Substitutions in a nanobody designed against ornithine carbamoyltransferase

The starting design is a nanobody that sits with all three CDR loops against a patch of helices and loops on ornithine carbamoyltransferase from Enterobacteriaceae. All structures and effects described here are computed, not measured by experiment.

Target sequence, which may be one domain of the protein: MEIQIMDLYTLIMKAMSTTYSLGSNDCNIMALQVIDLRAGTGWEQVAKYKTIKQGIKQLKELGYISTGDIVREYSDEVTHPIDGDIWIDSENPLIMGVVFSNRLVGVNTEHNEFKLIAIPLDGKFYRVRKYNG

Starting nanobody: QLQLQESGPGLVKPSETLSLTCTVSGGSVSKIPVIWGWIRQPPGKGLEWIGHILYGRPPRYNPSLENRVTISVDTSKNQFSLKLSSVTAADTAVYYCARLNFTEDDGYSFDYRGQGTLVTVSS

Computed backbone of the complex, before any changes:
């Protein structure tokens, strides 16, 4: 059985070309997909929510406050972002994006669209550690 | 192939602590994100979630039991365990260890489960 390997470019292009939808294609799911790509985990498959409230409840049931806590657990903080790094806002840790092509893939929670925006001057960047056994 | 096997005493006296161990084979108890859980079925009743743990994070417990239950992981033996203190006859049930998954209706499902072990609380 052939296993298809998703890389960062494919992940980002699929997210940006698919309708934004809580629980299937949102900024949390995209961050989990980046973690899964780099760390070889199955975080995306754990997420089974359709509302923000459900998502927060599931995080709490796993002992996390936010998806940012999962990102930090799998990542080193970095100061010079590169493609694939995850950005988390300094004032609102529910706001995050993925660095791609010297921009940030970000989204608002109200109107369901990923966009490339300028890399923010504040916040923090996290680089997911690659799984090596 | 992932397999789960419960072990522990089948008879526990009232007021004592019920202690069960789940041995994981074909996988690692420390693999993340895998949710390891304990469920039980009292005679003639439905399944009741006791609690669960994701390795490295605080365990979560059924609110009706949380003051009496402890779930922990032993990575050296590839096991996770259940302790339920101050047992009464109401704690008589078949106890299962399982790998849990969230469902979209705010519940849990199991894709792997042990065969179960009957624990009777009796003087």
């Amino acid at each position: 059985m052939e296993i298809q390997i998703m890389d960062l470019y494919t992940l980002i292009m699929k997210a940006m070309s698919t309708t934004y939808s809580l629980g299937s294609n949102d900024c949390n799911i995209m961050a989990l997909q980046v973690i899964d790509l780099r760390a070889g985990t199955g975080w995306e498959q754990v997420a089974k929510y359709k509302t923000i409230k459900q998502g927060i409840k599931q995080l709490k049931e796993l002992g996390y406050i936010s998806t940012g806590d999962i990102v930090r657990e799998y990542s080193d903080e970095v100061t010079h972002p590169i493609d694939g790094d995850i950005w988390i806002d300094s004032e609102n840790p529910l706001i995050m994006g993925v660095v791609f092509s010297n921009r940030l893939v970000g989204v608002n929670t109200e109107h369901n669209e990923f966009k490339l925006i300028a890399i923010p001057l504040d916040g923090k960047f996290y680089r997911v550690r690659k799984y090596n056994g | 192939q992932l397999q789960l096997q419960e072990s522990g005493p089948g008879l526990v006296k009232p007021s004592e602590t019920l202690s069960l161990t789940c041995t994981v084979s074909g996988g690692s108890v420390s693999k993340i994100p895998v949710i390891w859980g304990w469920i039980r079925q009292p005679p003639g009743k439905g399944l009741e979630w006791i609690g669960h743990i994701l390795y490295g994070r605080p365990p979560r417990y059924n609110p009706s039991l949380e003051n009496r239950v402890t779930i922990s992981v032993d990575t050296s033996k590839n096991q996770f365990s259940l302790k339920l203190s101050s047992v009464t006859a109401a704690d008589t049930a078949v106890y299962y260890c399982a790998r849990l998954n969230f469902t979209e209706d705010d519940g849990y499902s199991f894709d792997y489960r042990g065969q179960g072990t009957l624990v009777t609380v009796s003087s």

Numbering runs sequentially along each chain and follows no antibody scheme. In CDR1, Ile32 and Pro33 lie against target Trp43, and Ile35 meets target Leu62. In CDR2, Leu54 touches target Trp43, Leu62 and Tyr64, while His52, Arg57 and Arg60 form hydrogen bonds to the target backbone. CDR3 contributes Phe102, Glu104, Asp106 and Tyr108. Every substitution is in the nanobody and is made on the best design so far.

With Pro33Gly, the predicted interface is far worse than that of the starting design. The proline ring rests against target Gly42, Trp43 and Val46, whereas the glycine design cannot be placed reliably. Glycine removes nonpolar surface and loosens the backbone, and either effect could explain the loss. Proline stays.

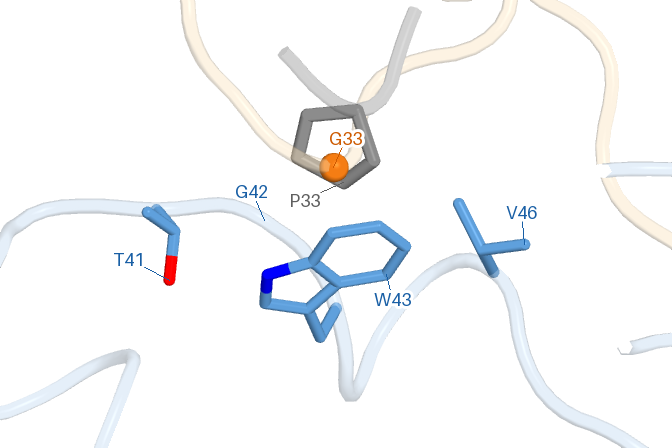
Pro33Gly is shown with the old side chain in gray, the new residue in orange, and target Thr41, Gly42, Trp43 and Val46 in blue. Dashes in these pictures mark polar contacts in a single prediction; a bond that most other predictions lack is treated as absent in the text.

The main point about Phe102Val is that it greatly weakens the predicted interaction. Phe102 contacts target Val46, Lys48, Gln58, Glu61 and Leu62. Valine is probably too short to span these residues, although its binding geometry is too uncertain to confirm this. The substitution is dropped.

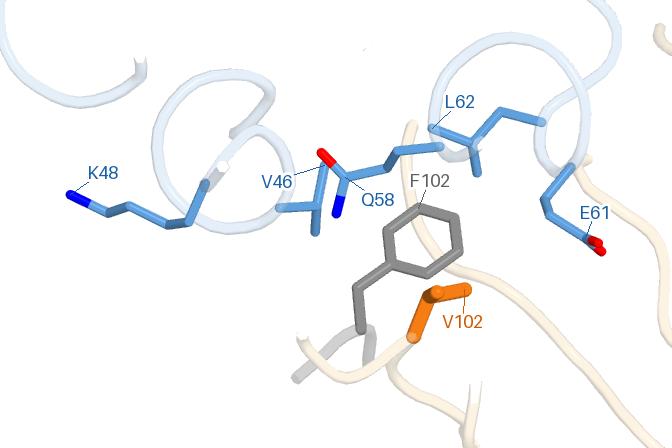
Phe102Val is shown among target Val46, Lys48, Gln58, Glu61 and Leu62.

Once His52Asp is made, the modelled interaction is severely undermined. His52 forms a hydrogen bond to the backbone of target Glu61, and no dependable arrangement emerges for aspartate. A negative charge beside that glutamate is plausibly repelled, and histidine is retained.

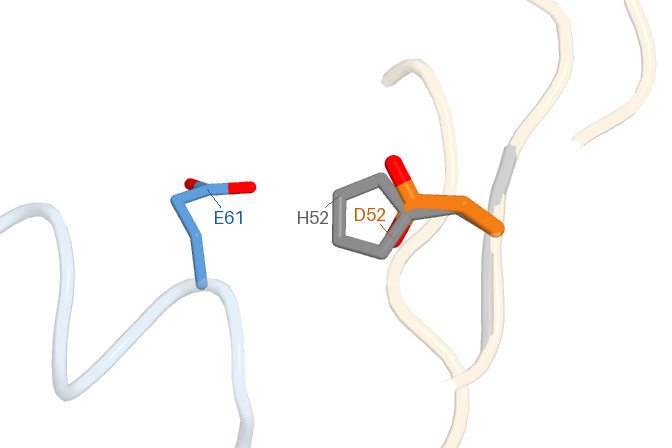
His52Asp is laid onto the earlier design's pose beside target Glu61.

For Glu104Gly, predicted binding is essentially flat. Glu104 lies against target Lys48 and Lys50, with a salt bridge to the latter and a backbone hydrogen bond to target Gln54. Glycine only grazes these residues, which suggests that the glutamate gives little net benefit despite its charge pairing. The starting design remains the best so far.

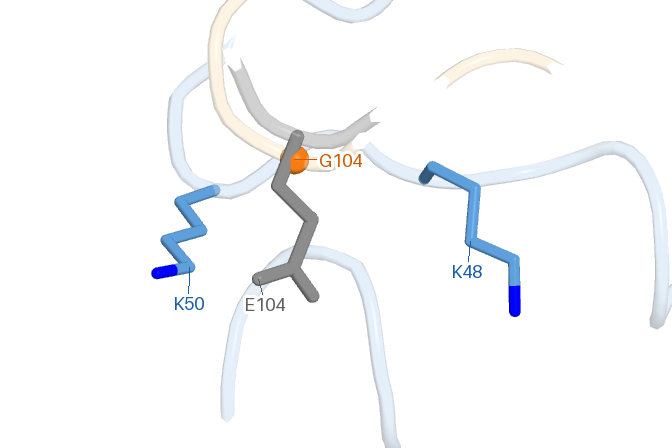
Glu104Gly is shown with target Lys48 and Lys50.

Modelling suggests that, with Phe102Leu, the nanobody loses much of its affinity. The phenylalanine contacts, from target Val46 to Leu62, give way to an uncertain placement. Leucine is hydrophobic and larger than valine, so the site appears to need the reach or flat shape of the ring as well as nonpolar character. Phe102 stays.

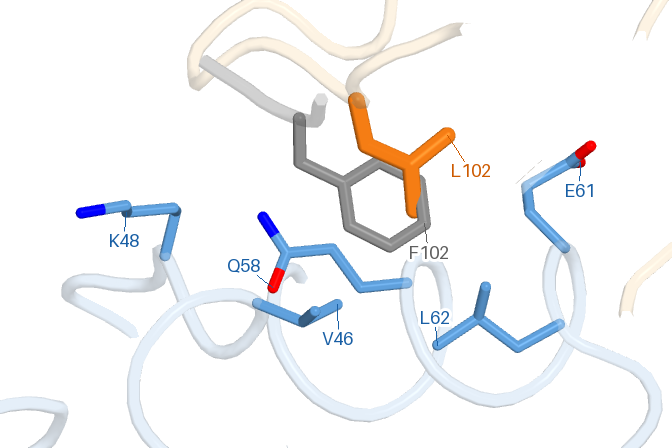
Phe102Leu is shown among target Val46, Lys48, Gln58, Glu61 and Leu62.

The computed interface for Asp106Asn is likely worse than that of the best design so far. Asp106 forms a hydrogen bond to target Gln54, while the contacts of asparagine cannot be assigned with confidence. The two side chains are similar in size, so the negative charge or the second acceptor oxygen may matter. Aspartate is kept.

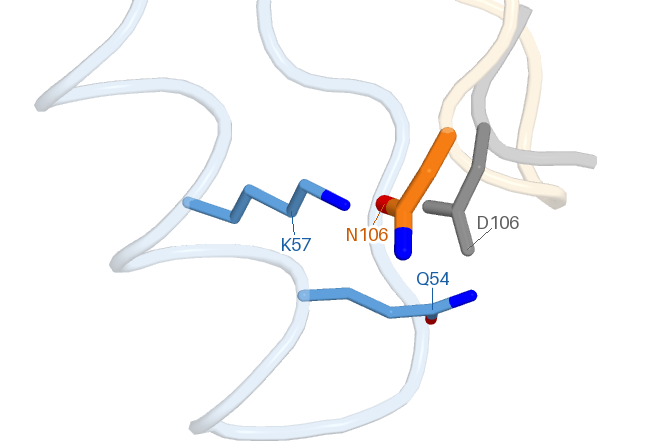
Asp106Asn is shown near target Gln54 and Lys57.

The finding for Glu104Tyr is that it strengthens the predicted interaction. Tyrosine gives up the salt bridge but still lies against target Lys48 and Lys50, keeps the backbone hydrogen bond to target Gln54, and adds contact with target Tyr49. This loop seems to favor a broad aromatic surface over a complementary charge, perhaps because lysines offer long nonpolar stems. Tyr104 is carried forward.

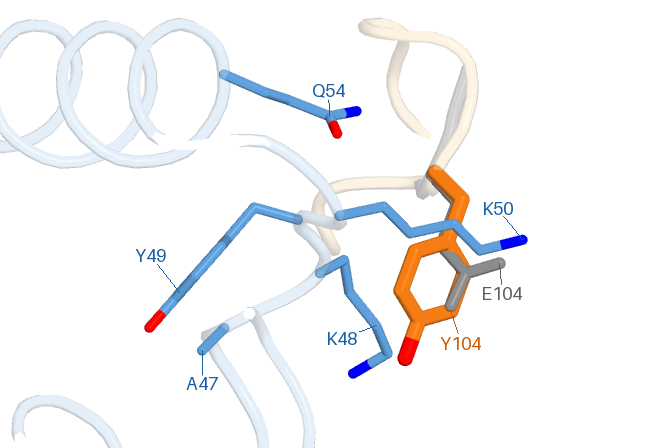
Glu104Tyr is shown with target Ala47, Lys48, Tyr49, Lys50 and Gln54.

Once Ile32Gly is made, the modelled interaction is strengthened. Isoleucine leans on target Trp43, whereas glycine merely brushes target Thr41, so the contacts do not explain the gain. Added backbone freedom may let CDR1 settle more comfortably. Gly32 joins Tyr104 in the best design so far.

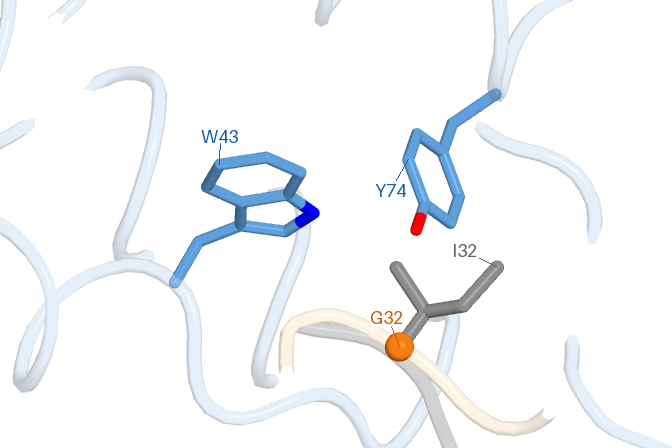
Ile32Gly is shown with target Trp43 and Tyr74.

For Lys31Arg, expected binding is about level. In the best design so far, Lys31 of CDR1 forms a hydrogen bond to target Tyr131, and arginine rests against that residue instead. The positive charge is conserved, and the two contacts appear to be of similar value. Lysine stays.

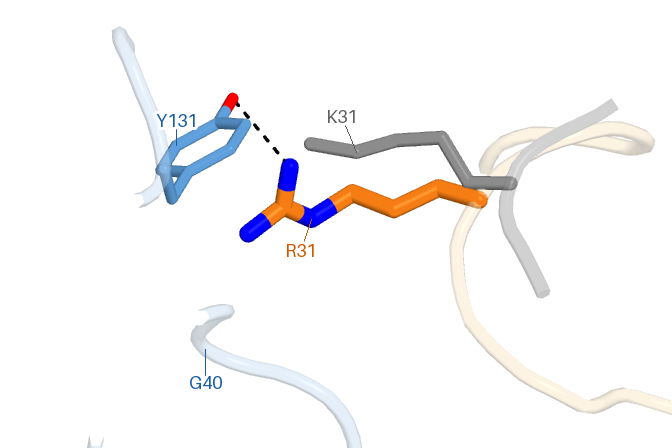
Lys31Arg is shown with target Gly40 and Tyr131.

Modelling indicates that, with Ile35Phe, the nanobody suffers a large loss of affinity. Ile35 makes a hydrophobic contact with target Leu62, and the phenylalanine design has no well-defined position on the target. The rigid ring is probably too bulky for a space that suits isoleucine. The substitution is not kept.

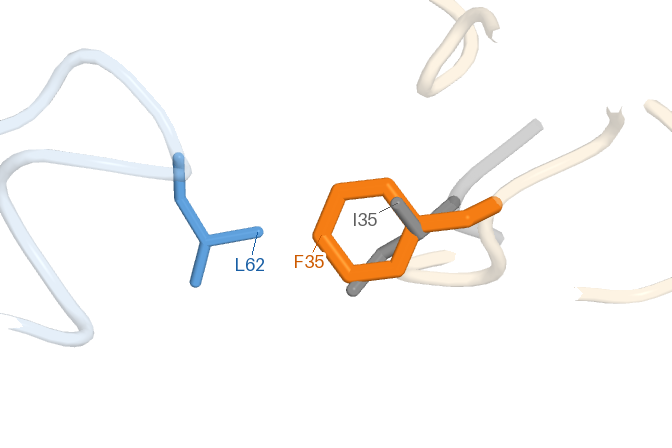
Ile35Phe is shown beside target Leu62.

With Arg57Asp, the predicted interface is far worse than that of the best design so far. Arg57 forms a hydrogen bond to the backbone of target Gly63 and lies along target Tyr64. The aspartate design yields no trustworthy geometry, and a short, acidic side chain would be unlikely to reproduce either contact. Arginine is retained.

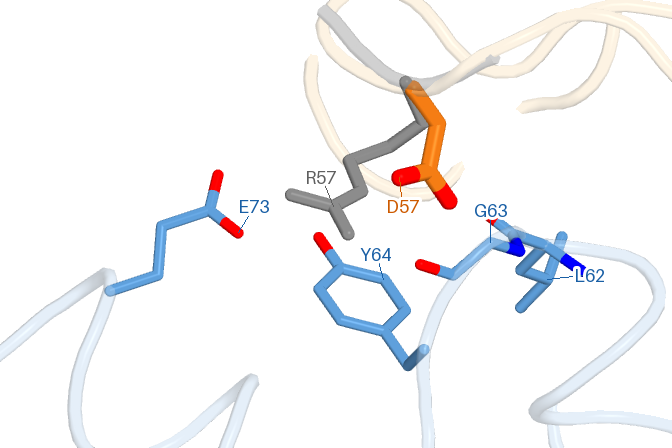
Arg57Asp is laid onto the earlier design's pose near target Leu62, Gly63, Tyr64 and Glu73.

The main point about Arg60Tyr is that it strengthens the computed interaction. By this stage, nanobody Arg60 has lost its initial hydrogen bond to the backbone of target Lys60 and simply rests against target Glu61. Tyrosine keeps that contact, and nanobody His52 and Tyr108 now also press against the same glutamate. The gain may therefore come from a closer fit of several side chains around one target residue. Tyr60 is carried forward with Gly32 and Tyr104.

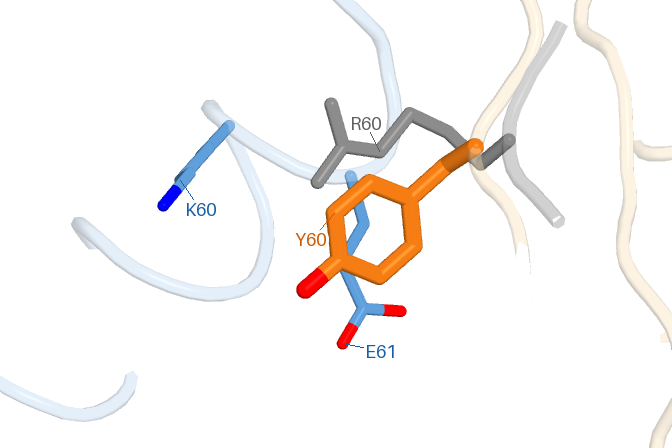
Arg60Tyr is shown with target Lys60 and Glu61.

Once Arg57Tyr is made, the predicted interaction is strongly undermined. Tyrosine touches target Gly63, Tyr64 and Glu73 and forms a hydrogen bond to the last, but the bond to the Gly63 backbone disappears. Nanobody His52 also trades its bond to the backbone of target Glu61 for one to the side chain, and nanobody Tyr108 loses its packing there. The new contacts apparently cannot offset these changes and the missing positive charge. Arg57 stays.

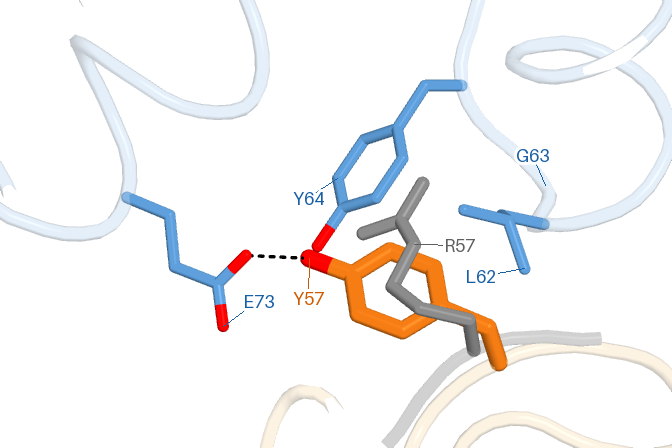
Arg57Tyr is shown with target Leu62, Gly63, Tyr64 and Glu73.

For His52Thr, predicted binding is roughly flat. Threonine hardly reaches target Glu61, giving up the histidine's hydrogen bond and packing. Nanobody Tyr108 also stops packing against that glutamate, while nanobody Arg57 gains packing against target Gly63. The histidine's bond thus seems dispensable, which points to charge as the likelier problem with aspartate, although that was tested on an earlier design. His52 is kept.

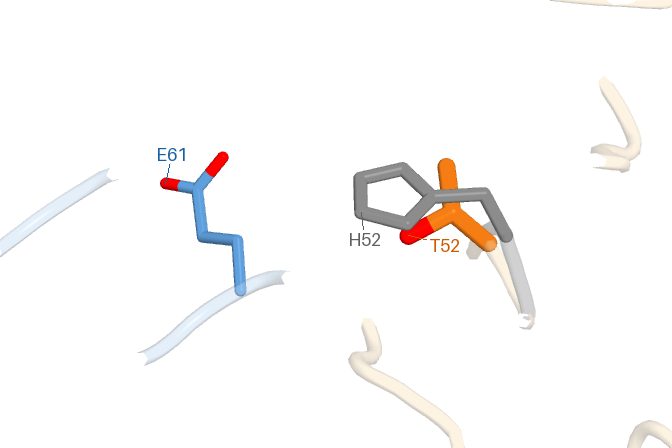
His52Thr is shown beside target Glu61.

Modelling suggests that, with Arg57Val, affinity falls sharply. Valine only skims target Leu62 and Tyr64 and cannot bond to the Gly63 backbone through its side chain. At target Glu61, the backbone bond from nanobody His52 and the packing of nanobody Tyr108 are also lost. Acidic, aromatic and small hydrophobic replacements all fare poorly, so the site probably depends on arginine's combination of length, hydrogen bond donors and charge. Arginine remains.

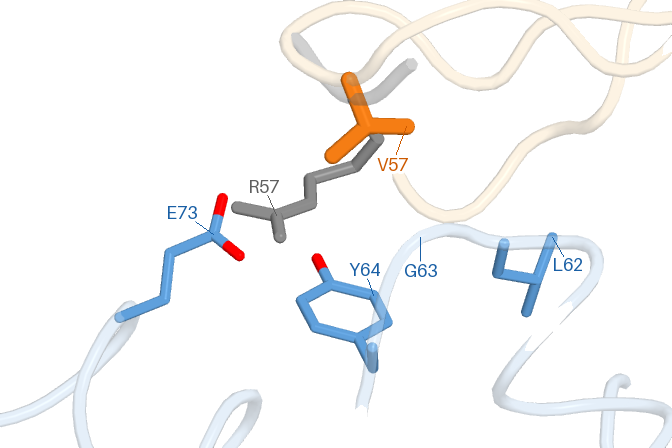
Arg57Val is shown with target Leu62, Gly63, Tyr64 and Glu73.

The computed interface for Tyr60Trp is likely about equal to that of the best design so far. Tryptophan keeps the contact with target Glu61 and extends to target Lys60, while the hydrogen bond from nanobody His52 moves from the Glu61 backbone to its side chain. The larger ring seems to fit without adding a net benefit, and Tyr60 stays.

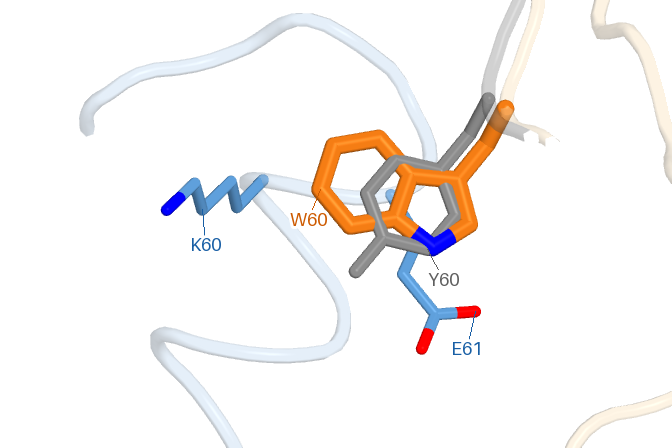
Tyr60Trp is shown with target Lys60 and Glu61.

The best design overall combines Ile32Gly, Arg60Tyr and Glu104Tyr. It is predicted to bind far better than the starting design, and its interface is modelled with confidence.

Final nanobody: QLQLQESGPGLVKPSETLSLTCTVSGGSVSKGPVIWGWIRQPPGKGLEWIGHILYGRPPYYNPSLENRVTISVDTSKNQFSLKLSSVTAADTAVYYCARLNFTYDDGYSFDYRGQGTLVTVSS

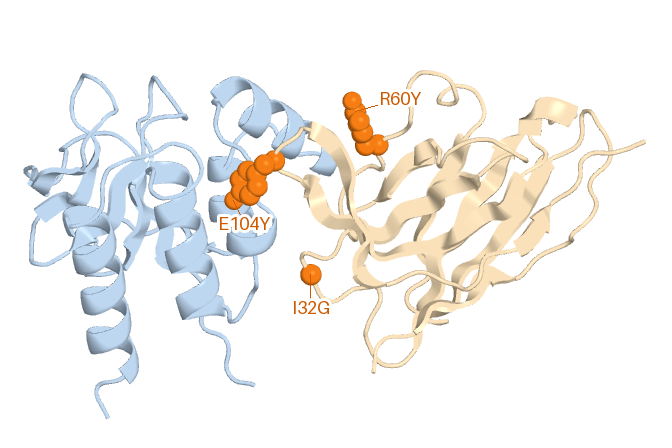
The final complex is shown with the target in pale blue, the nanobody in pale orange, and the side chains that differ from the start as orange spheres.

The predictions favor a binder that covers target Trp43, Val46 and Leu62 with closely fitted nonpolar side chains. In this nanobody, that means proline at 33, isoleucine at 35 and phenylalanine at 102, alongside Leu54, which is not varied here. The favored polar contacts come from arginine at 57, reaching the backbone of target Gly63, and aspartate at 106, bonding to target Gln54. Aromatic rings are preferred at nanobody position 104, along target Lys48 to Lys50, and at position 60, where tyrosine or tryptophan meets target Glu61. Glycine is favored over isoleucine at 32, while position 31 accepts lysine or arginine and position 52 accepts histidine or threonine.

The predictions disfavor glycine at 33, a bulky ring at 35, smaller aliphatic side chains at 102, a negative charge at 52, asparagine at 106, and every tested replacement of Arg57. They also suggest that a salt bridge or an extra contact is not in itself a gain against this target, and that each side chain is best judged together with its effect on its neighbors.